# Minibinder swaps against 4-carboxymuconolactone decarboxylase

The binder covered a mostly helical surface of 4-carboxymuconolactone decarboxylase, where aromatic and aliphatic side chains lay among lysines and arginines. Every structure here was computed, and every effect on binding was judged from a predicted interface rather than measured.

Target sequence: MSATRKPIPKVAYAPMLGLETYVRARVDKRYSHLVQLRASALNQCVYCLAMHRRDAKKDGWSEEKISSTERWTDYKEQFSDEECAALELTDAVTRIHGEESVPDELWDRVERLHGEKGARNLLMAIVAINAWNRIGITTRLDPRSLSGVDDFDLGIRA

Starting binder, 65 residues: NIEELKKMNPETFPEVNLATTEAFDEIEKEKKKFKKEGSEEIAKKIKELKAVYMSLVIKFLLSED

Computed backbone of the complex, before any changes:
Amino acid sequence: MSATRKPIPKVAYAPMLGLETYVRARVDKRYSHLVQLRASALNQCVYCLAMHRRDAKKDGWSEEKISSTERWTDYKEQFSDEECAALELTDAVTRIHGEESVPDELWDRVERLHGEKGARNLLMAIVAINAWNRIGITTRLDPRSLSGVDDFDLGIRA
Amino acid sequence: NIEELKKMNPETFPEVNLATTEAFDEIEKEKKKFKKEGSEEIAKKIKELKAVYMSLVIKFLLSED
Repeated sequence: MSATRKPIPKVAYAPMLGLETYVRARVDKRYSHLVQLRASALNQCVYCLAMHRRDAKKDGWSEEKISSTERWTDYKEQFSDEECAALELTDAVTRIHGEESVPDELWDRVERLHGEKGARNLLMAIVAINAWNRIGITTRLDPRSLSGVDDFDLGIRA
Repeated sequence: NIEELKKMNPETFPEVNLATTEAFDEIEKEKKKFKKEGSEEIAKKIKELKAVYMSLVIKFLLSED
């Protein structure tokens, strides 16, 4: 296992915490959990996965629901239209590679199901988790440093 | 509770993330009460909790690396 790297400076957390506060206030936890779990799974951020698995369990999500969310395309029938739209947007924005990555049909469907403000707030939630994923992966944050994580959260007993 | 949150001194990101999550959850609980009851005391508590949230962020940002 590679050694962790020095963390980003504490002052850099100010804008990141500002973004988290915005998202917390405007995106329902139902969708925040979906976005955070799915993006972290796609980016393979073990630190962010451990944190968000723990947090989703704290909100009453089962281990099965968490796992299904991380692999949602295999379990589409378990999700509502609104949830599928949020997850599809998460995939598209997380994998972004040019303007064709988020086609008009997808964006228009997210706006229809979540409203214009809701779609933009979901985008900000996806941007936020992807930024954290980049920080956590690049500095090699150790998921064992998190309090209250169990073997499921750590990916040892999936 | 608000008094326990006021006493916290988060020095790491996991600590401030946990503390601000707890403070935010309390704010949301009080907002739901405010929609039902609308009392000035609930509104004052919401304002106080928002101040605690910000103080936790500030304590973290000012703590030594």

The binder faced the target with helices 2 and 3 and their adjoining loops. Each design added swaps to the baseline, meaning the best binder so far.

## Hydrophobic faces of helices 2 and 3

When the binder carried L18M+V57D+L61Y, it was predicted to bind less strongly than the starting baseline. Binder L61 had rested on target Y13 and A14, while L18 and V57 had grazed target K58 and L17, respectively. The variant could not be placed reliably. A charge beside the target's leucine may have been costly, although no swap was tested alone.

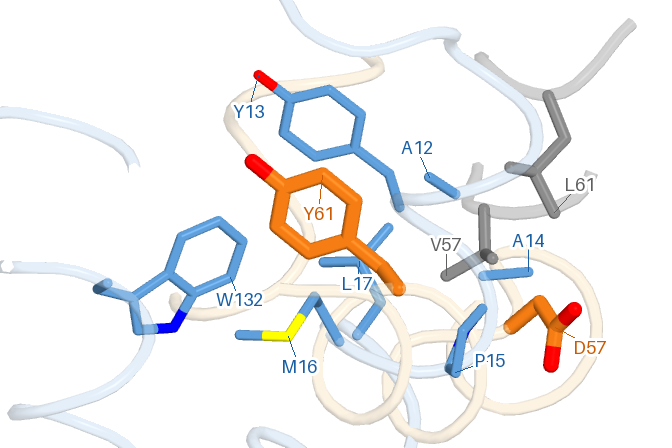
L61Y and V57D laid onto the baseline pose near target Y13, A14 and L17, with old side chains gray, new ones orange and target residues blue. The close-ups each come from a single predicted structure, whose polar contacts are dashed; the text counts only contacts that most of the models share.

In our computational screen, F13N+F24V+L61Y was predicted to weaken binding. Binder F13 had nestled against target Y13, L17 and W132, and binder F24 against target R24 and A25. No dependable pose emerged. Removing both rings plausibly sacrificed buried surface, though L61Y, shared with the previous design, was also suspect.

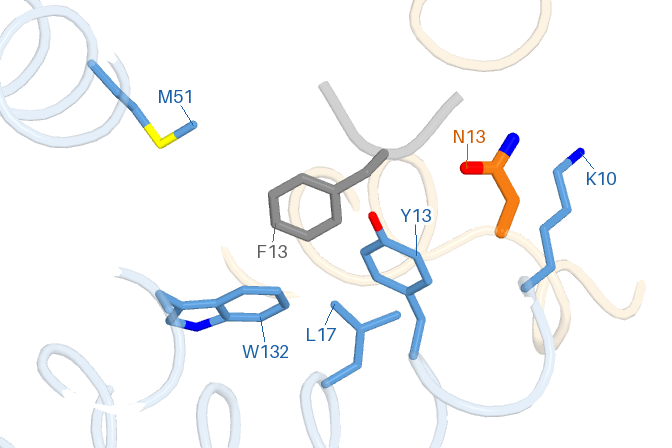
F13N laid onto the baseline pose near target Y13, L17 and W132.

## Helix 2 around target R24 and M51

The N17Q+T20S+F24W variant bound about equally, by prediction, and was not kept. Binder N17 and T20 had both hydrogen-bonded to target R24. The longer Q17 instead touched target M51 and bonded to R54 and D55, while S20 only brushed R24 and W24 preserved the phenylalanine's contacts. Binder D25 gained a salt bridge to target K58, but binder Y53 lost its bond to R24, so gains and losses may have cancelled.

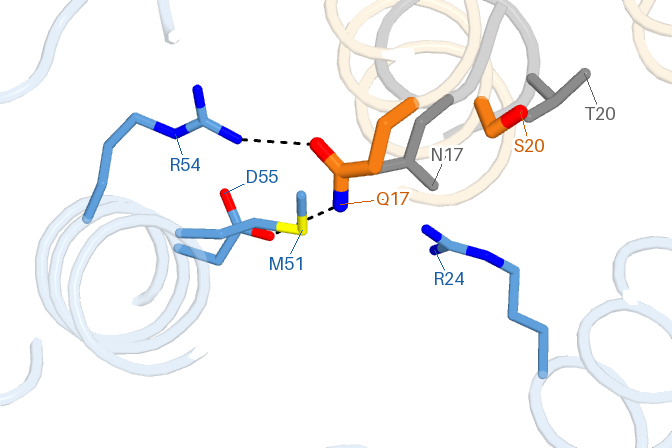
N17Q and T20S with target R24, M51, R54 and D55.

What E11T+F24W did, basically, was boost predicted binding by a wide margin, making this design the baseline. Binder T11 retained the backbone hydrogen bond to target K10, and W24 still lay on target R24 and A25. Binder N17 traded its bond to R24 for contact with target M51, and binder T20 added a backbone bond to R24. The broader ring may have covered the arginine better, but F24W had also been in the preceding neutral design, and the contacts did not explain so large a gain.

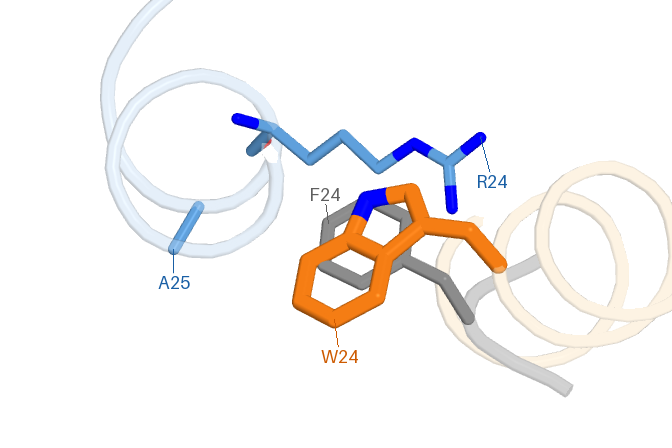
F24W with target R24 and A25.

## The rim around target K10 and Y13

The status of N17E+L61D was predicted affinity far below the baseline. Binder N17 had touched target M51, and binder L61 had covered target Y13 and A14. The new complex was too uncertain to read, but both swaps put carboxylates where the partners had been largely nonpolar, which probably made shedding water expensive.

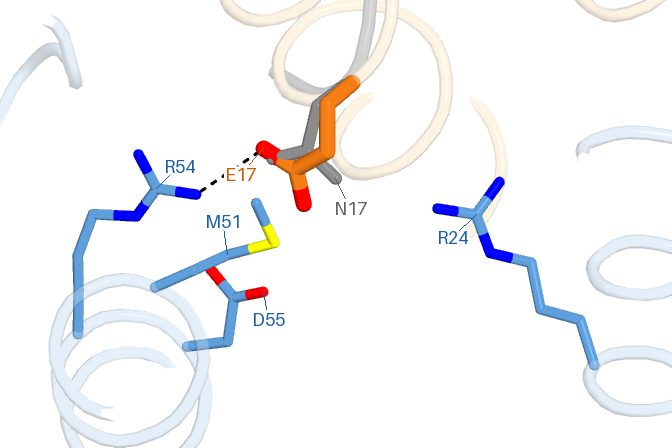
N17E with target R24, M51, R54 and D55.

Versus the baseline, T20N+L61W+S63W was predicted to bind far worse. The small binder residues T20 and S63 had hydrogen-bonded to target R24 and K10, respectively, and L61 had sat against target Y13 and A14. No trustworthy arrangement was found. Two tryptophans may have crowded this edge while the polar contacts were disturbed.

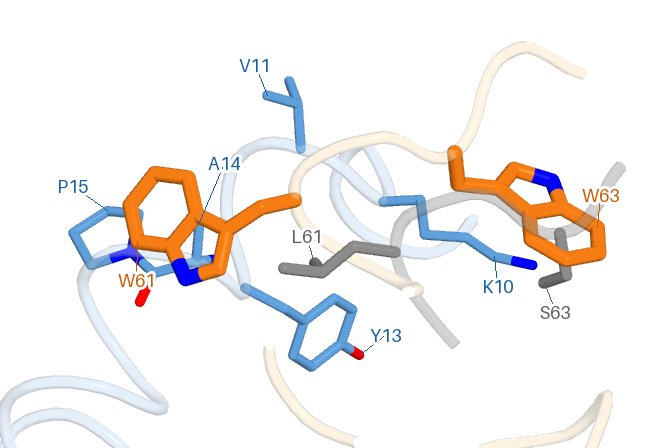
L61W and S63W laid onto the baseline pose near target K10, Y13 and A14.

With F13Y+D25Q+F60D, the binder was expected to hold the target much less strongly. In the baseline, binder F13 met target Y13, Y47, M51 and W132, binder D25 paired with target K29 and K58, and binder F60 lay across target K10, Y13 and L17. The variant's pose was unresolved. Likely costs included a hydroxyl in a hydrophobic pocket, lost salt bridges and a charge replacing a ring.

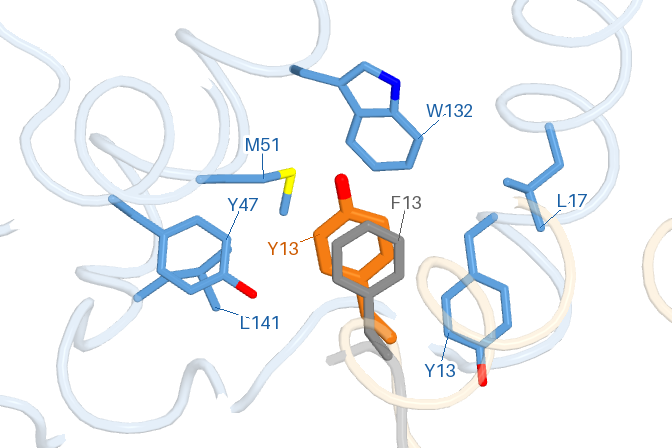
Binder F13Y with target Y13, Y47, M51 and W132.

## Polar contacts along the interface

The screen predicted that Y53R+S63A would weaken binding sharply. Binder Y53 had leaned on target T21 and hydrogen-bonded to both it and target R24. No reliable pose was available, but arginine presumably faced repulsion from R24, and alanine lacked the hydroxyl that binder S63 had offered target K10.

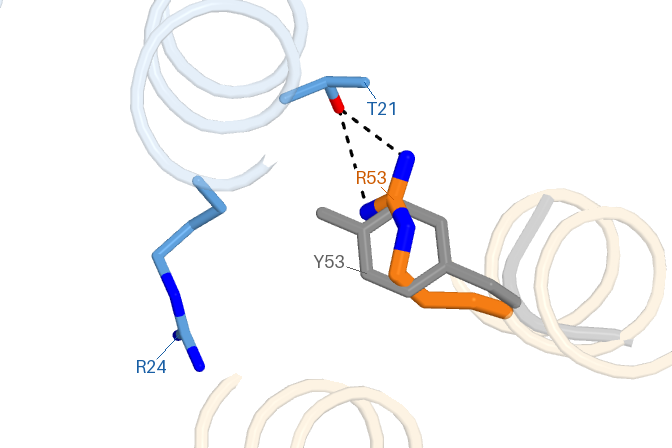
Y53R with target T21 and R24.

The T20V+E28Y variant probably bound worse, going by the prediction. Binder V20 touched target R24 without the threonine's hydrogen bonds. Binder Y28, at a previously idle position, bonded to the backbone of R24 and rested on target K29, and binder E22 gained a salt bridge to target K58. These additions apparently could not offset the missing bonds and the separation of binder F13 and P14 from target M51 and L146, respectively.

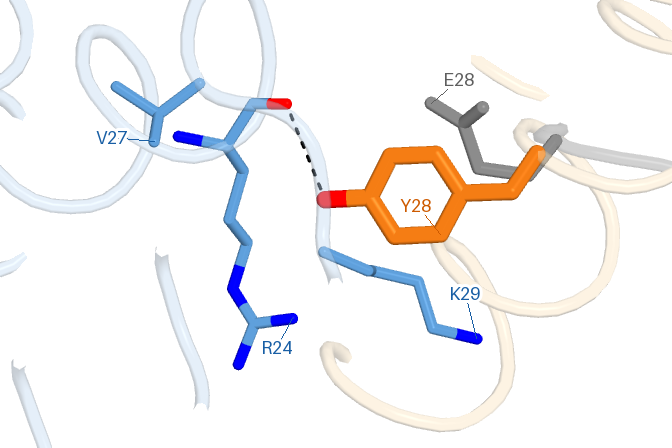
E28Y with target R24, V27 and K29.

What E22L+E64A did, in essence, was leave predicted binding as it was, and the baseline stood. Binder E22 and E64 had only skimmed target K58 and K10, respectively. L22 found no lasting partner, while A64 made a backbone hydrogen bond to K10. Neither acidic side chain seemed to have contributed much.

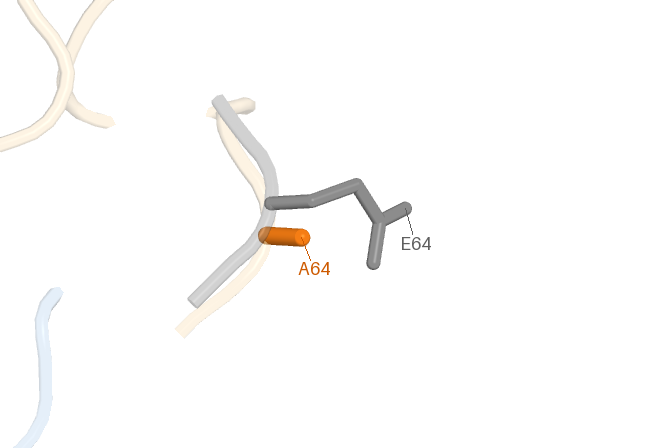
E64A, with no target residue close enough to be drawn.

## The pocket around target Y13 and W132

For F13I+F60M, the status was computed affinity greatly diminished from the baseline. Both binder phenylalanines had pressed on target Y13, with F13 also reaching target W132 and F60 target L17. The variant could not be positioned with confidence. Both replacements were hydrophobic, which suggested that shape mattered at one or both sites.

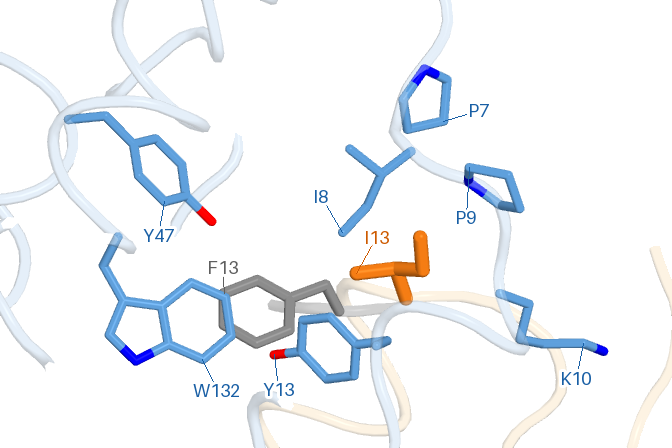
F13I with target K10, Y13, Y47 and W132.

Against the baseline, F13T+F60Y+D65L was modelled as binding far worse. It altered the same two rings, plus binder D65, which had only grazed target K10. Again the placement was uncertain. Threonine may have underfilled the pocket, and the hydroxyl at position 60 may have suited target L17 poorly.

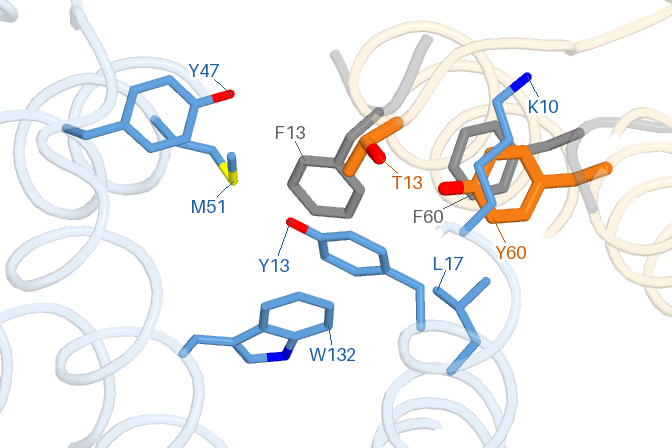
F60Y and F13T with target K10, Y13, L17 and W132.

Once given F13L+N17Q, the binder was predicted to bind much more strongly, and it became the baseline. Binder L13 kept target Y13 and W132 but gave up Y47 and M51. Binder Q17 stayed on M51 and added a hydrogen bond to Y47. Elsewhere, binder T20 lost its backbone bond to target R24, and binder L61 left target Y13.

Leucine, which branches farther from the backbone than isoleucine or threonine, may have fitted the pocket while leaving glutamine room to reach Y47. Neither swap could be credited alone, and N17Q had earlier appeared in a neutral design.

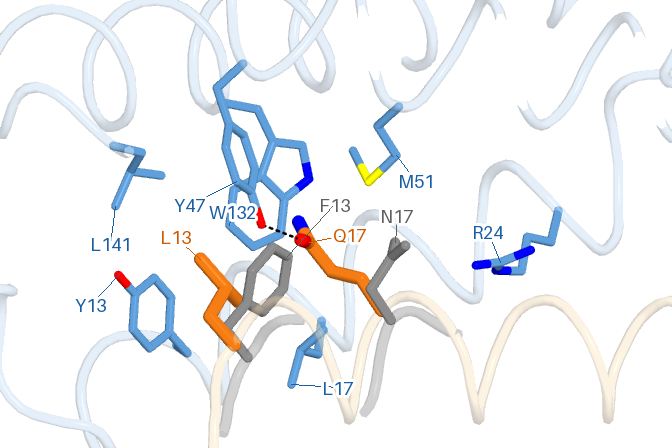
F13L and N17Q with target Y13, Y47, M51 and W132.

## The stretch from target L17 to K29

In our screen, M54F+V57I+E64P was predicted to strengthen binding, and all three swaps entered the baseline. Binder M54 had lacked a stable partner, whereas F54 reached target T21. Binder I57 sat on target L17 as valine had, and P64 maintained the backbone hydrogen bond to target K10. Fuller packing and a tail stiffened by proline were both plausible reasons.

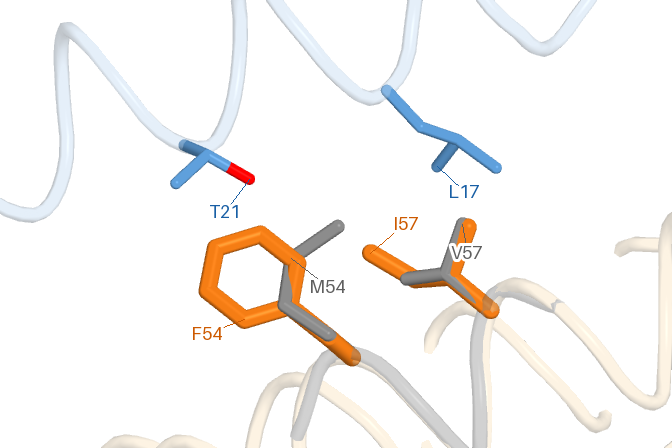
V57I and M54F with target L17 and T21.

The Q17W+W24D+D25E variant bound far worse, according to the prediction. Binder W17 gave up the bond to target Y47, spread over target E20, M51, H52 and W132, and bonded to target D55. Binder D24 touched target R24 but no longer A25, binder E25 lacked the salt bridge to target K29, and binder P14 left target Y47 and S145. The new tryptophan's contacts seemingly could not repay these losses, and its bulk may have displaced P14.

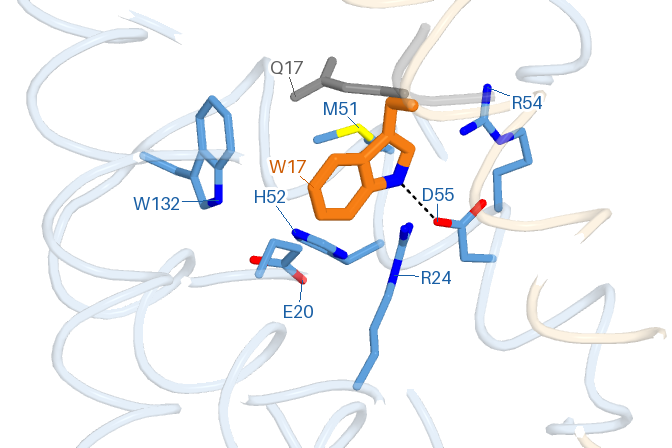
Q17W with target E20, M51, H52, D55 and W132.

Basically, N1G+E28L+K33R left predicted binding about where it was, and the swaps were not carried forward. Binder positions 1 and 33 had no lasting target contact before or after. Binder E28 had brushed target R24, whereas L28 lay on target K29, and binder W24 gained a hydrogen bond to the backbone of R24. These additions appeared to be worth little.

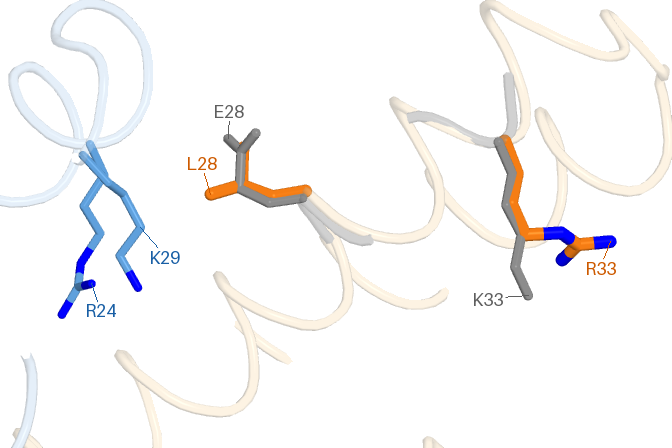
E28L and K33R with target R24 and K29.

The status of I57Y+F60Y was predicted affinity below the baseline. Binder Y57 retained target L17 and added packing against target Y13 and a hydrogen bond to its backbone. Binder Y60 kept target K10 and Y13 but lost L17. Binder Y53 and F54 gained contact with L17, binder L61 regained Y13, and binder D65 stopped packing against K10. The tyrosines may have shifted helix 3 unfavorably, though the contacts did not settle the cause.

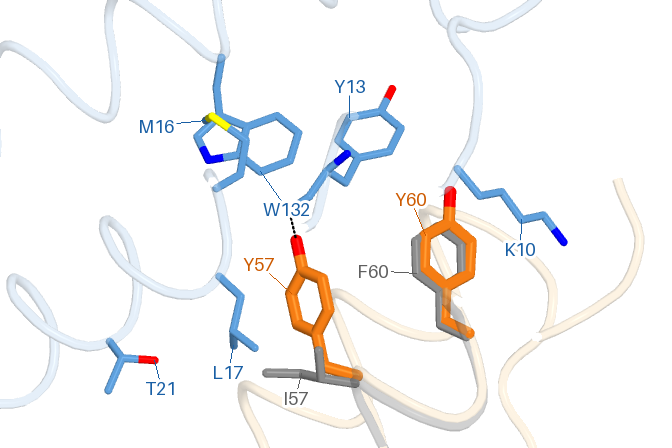
F60Y and I57Y with target K10, Y13 and L17.

## The whole interface

The best design carried E11T+F13L+N17Q+F24W+M54F+V57I+E64P. Its interface was modelled with confidence, and it was predicted to bind far better than the start.

Final binder: NIEELKKMNPTTLPEVQLATTEAWDEIEKEKKKFKKEGSEEIAKKIKELKAVYFSLIIKFLLSPD

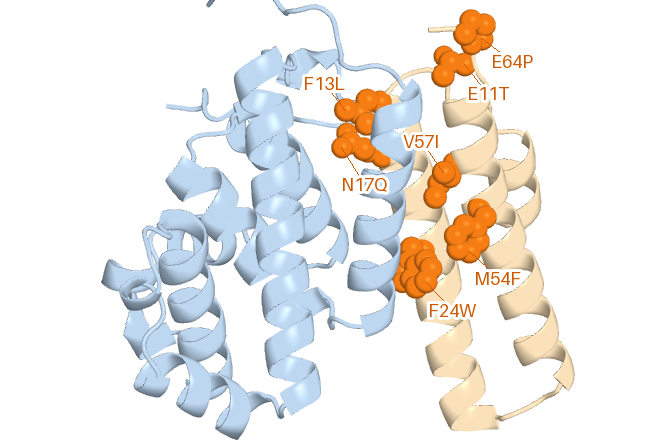
The whole final complex, with the target pale blue, the binder pale orange and side chains that differ from the start as orange spheres.

On binder helix 2, the predictions favored leucine at 13 against target Y13 and W132, paired with glutamine at 17 for target Y47 and M51, with P14 packed alongside. They also favored tryptophan at 24 over target R24 and A25, threonines at 20 and 21 bonding to R24, and aspartate at 25 facing target K29.

On helix 3, they favored tyrosine at 53 and phenylalanine at 54 around target T21, followed by nonpolar I57, F60 and L61 over target L17, Y13 and A14. The binder's loops held target K10 through S63 and backbone hydrogen bonds.

Because swaps always came in groups, these preferences remained inferences. The predictions disfavored designs with charges at binder positions 24, 53, 57, 60 or 61, polar or beta-branched residues at 13, tyrosine at 60, bulky aromatics at 61, or no hydroxyl at 20. Extra contacts alone did not guarantee better predicted binding.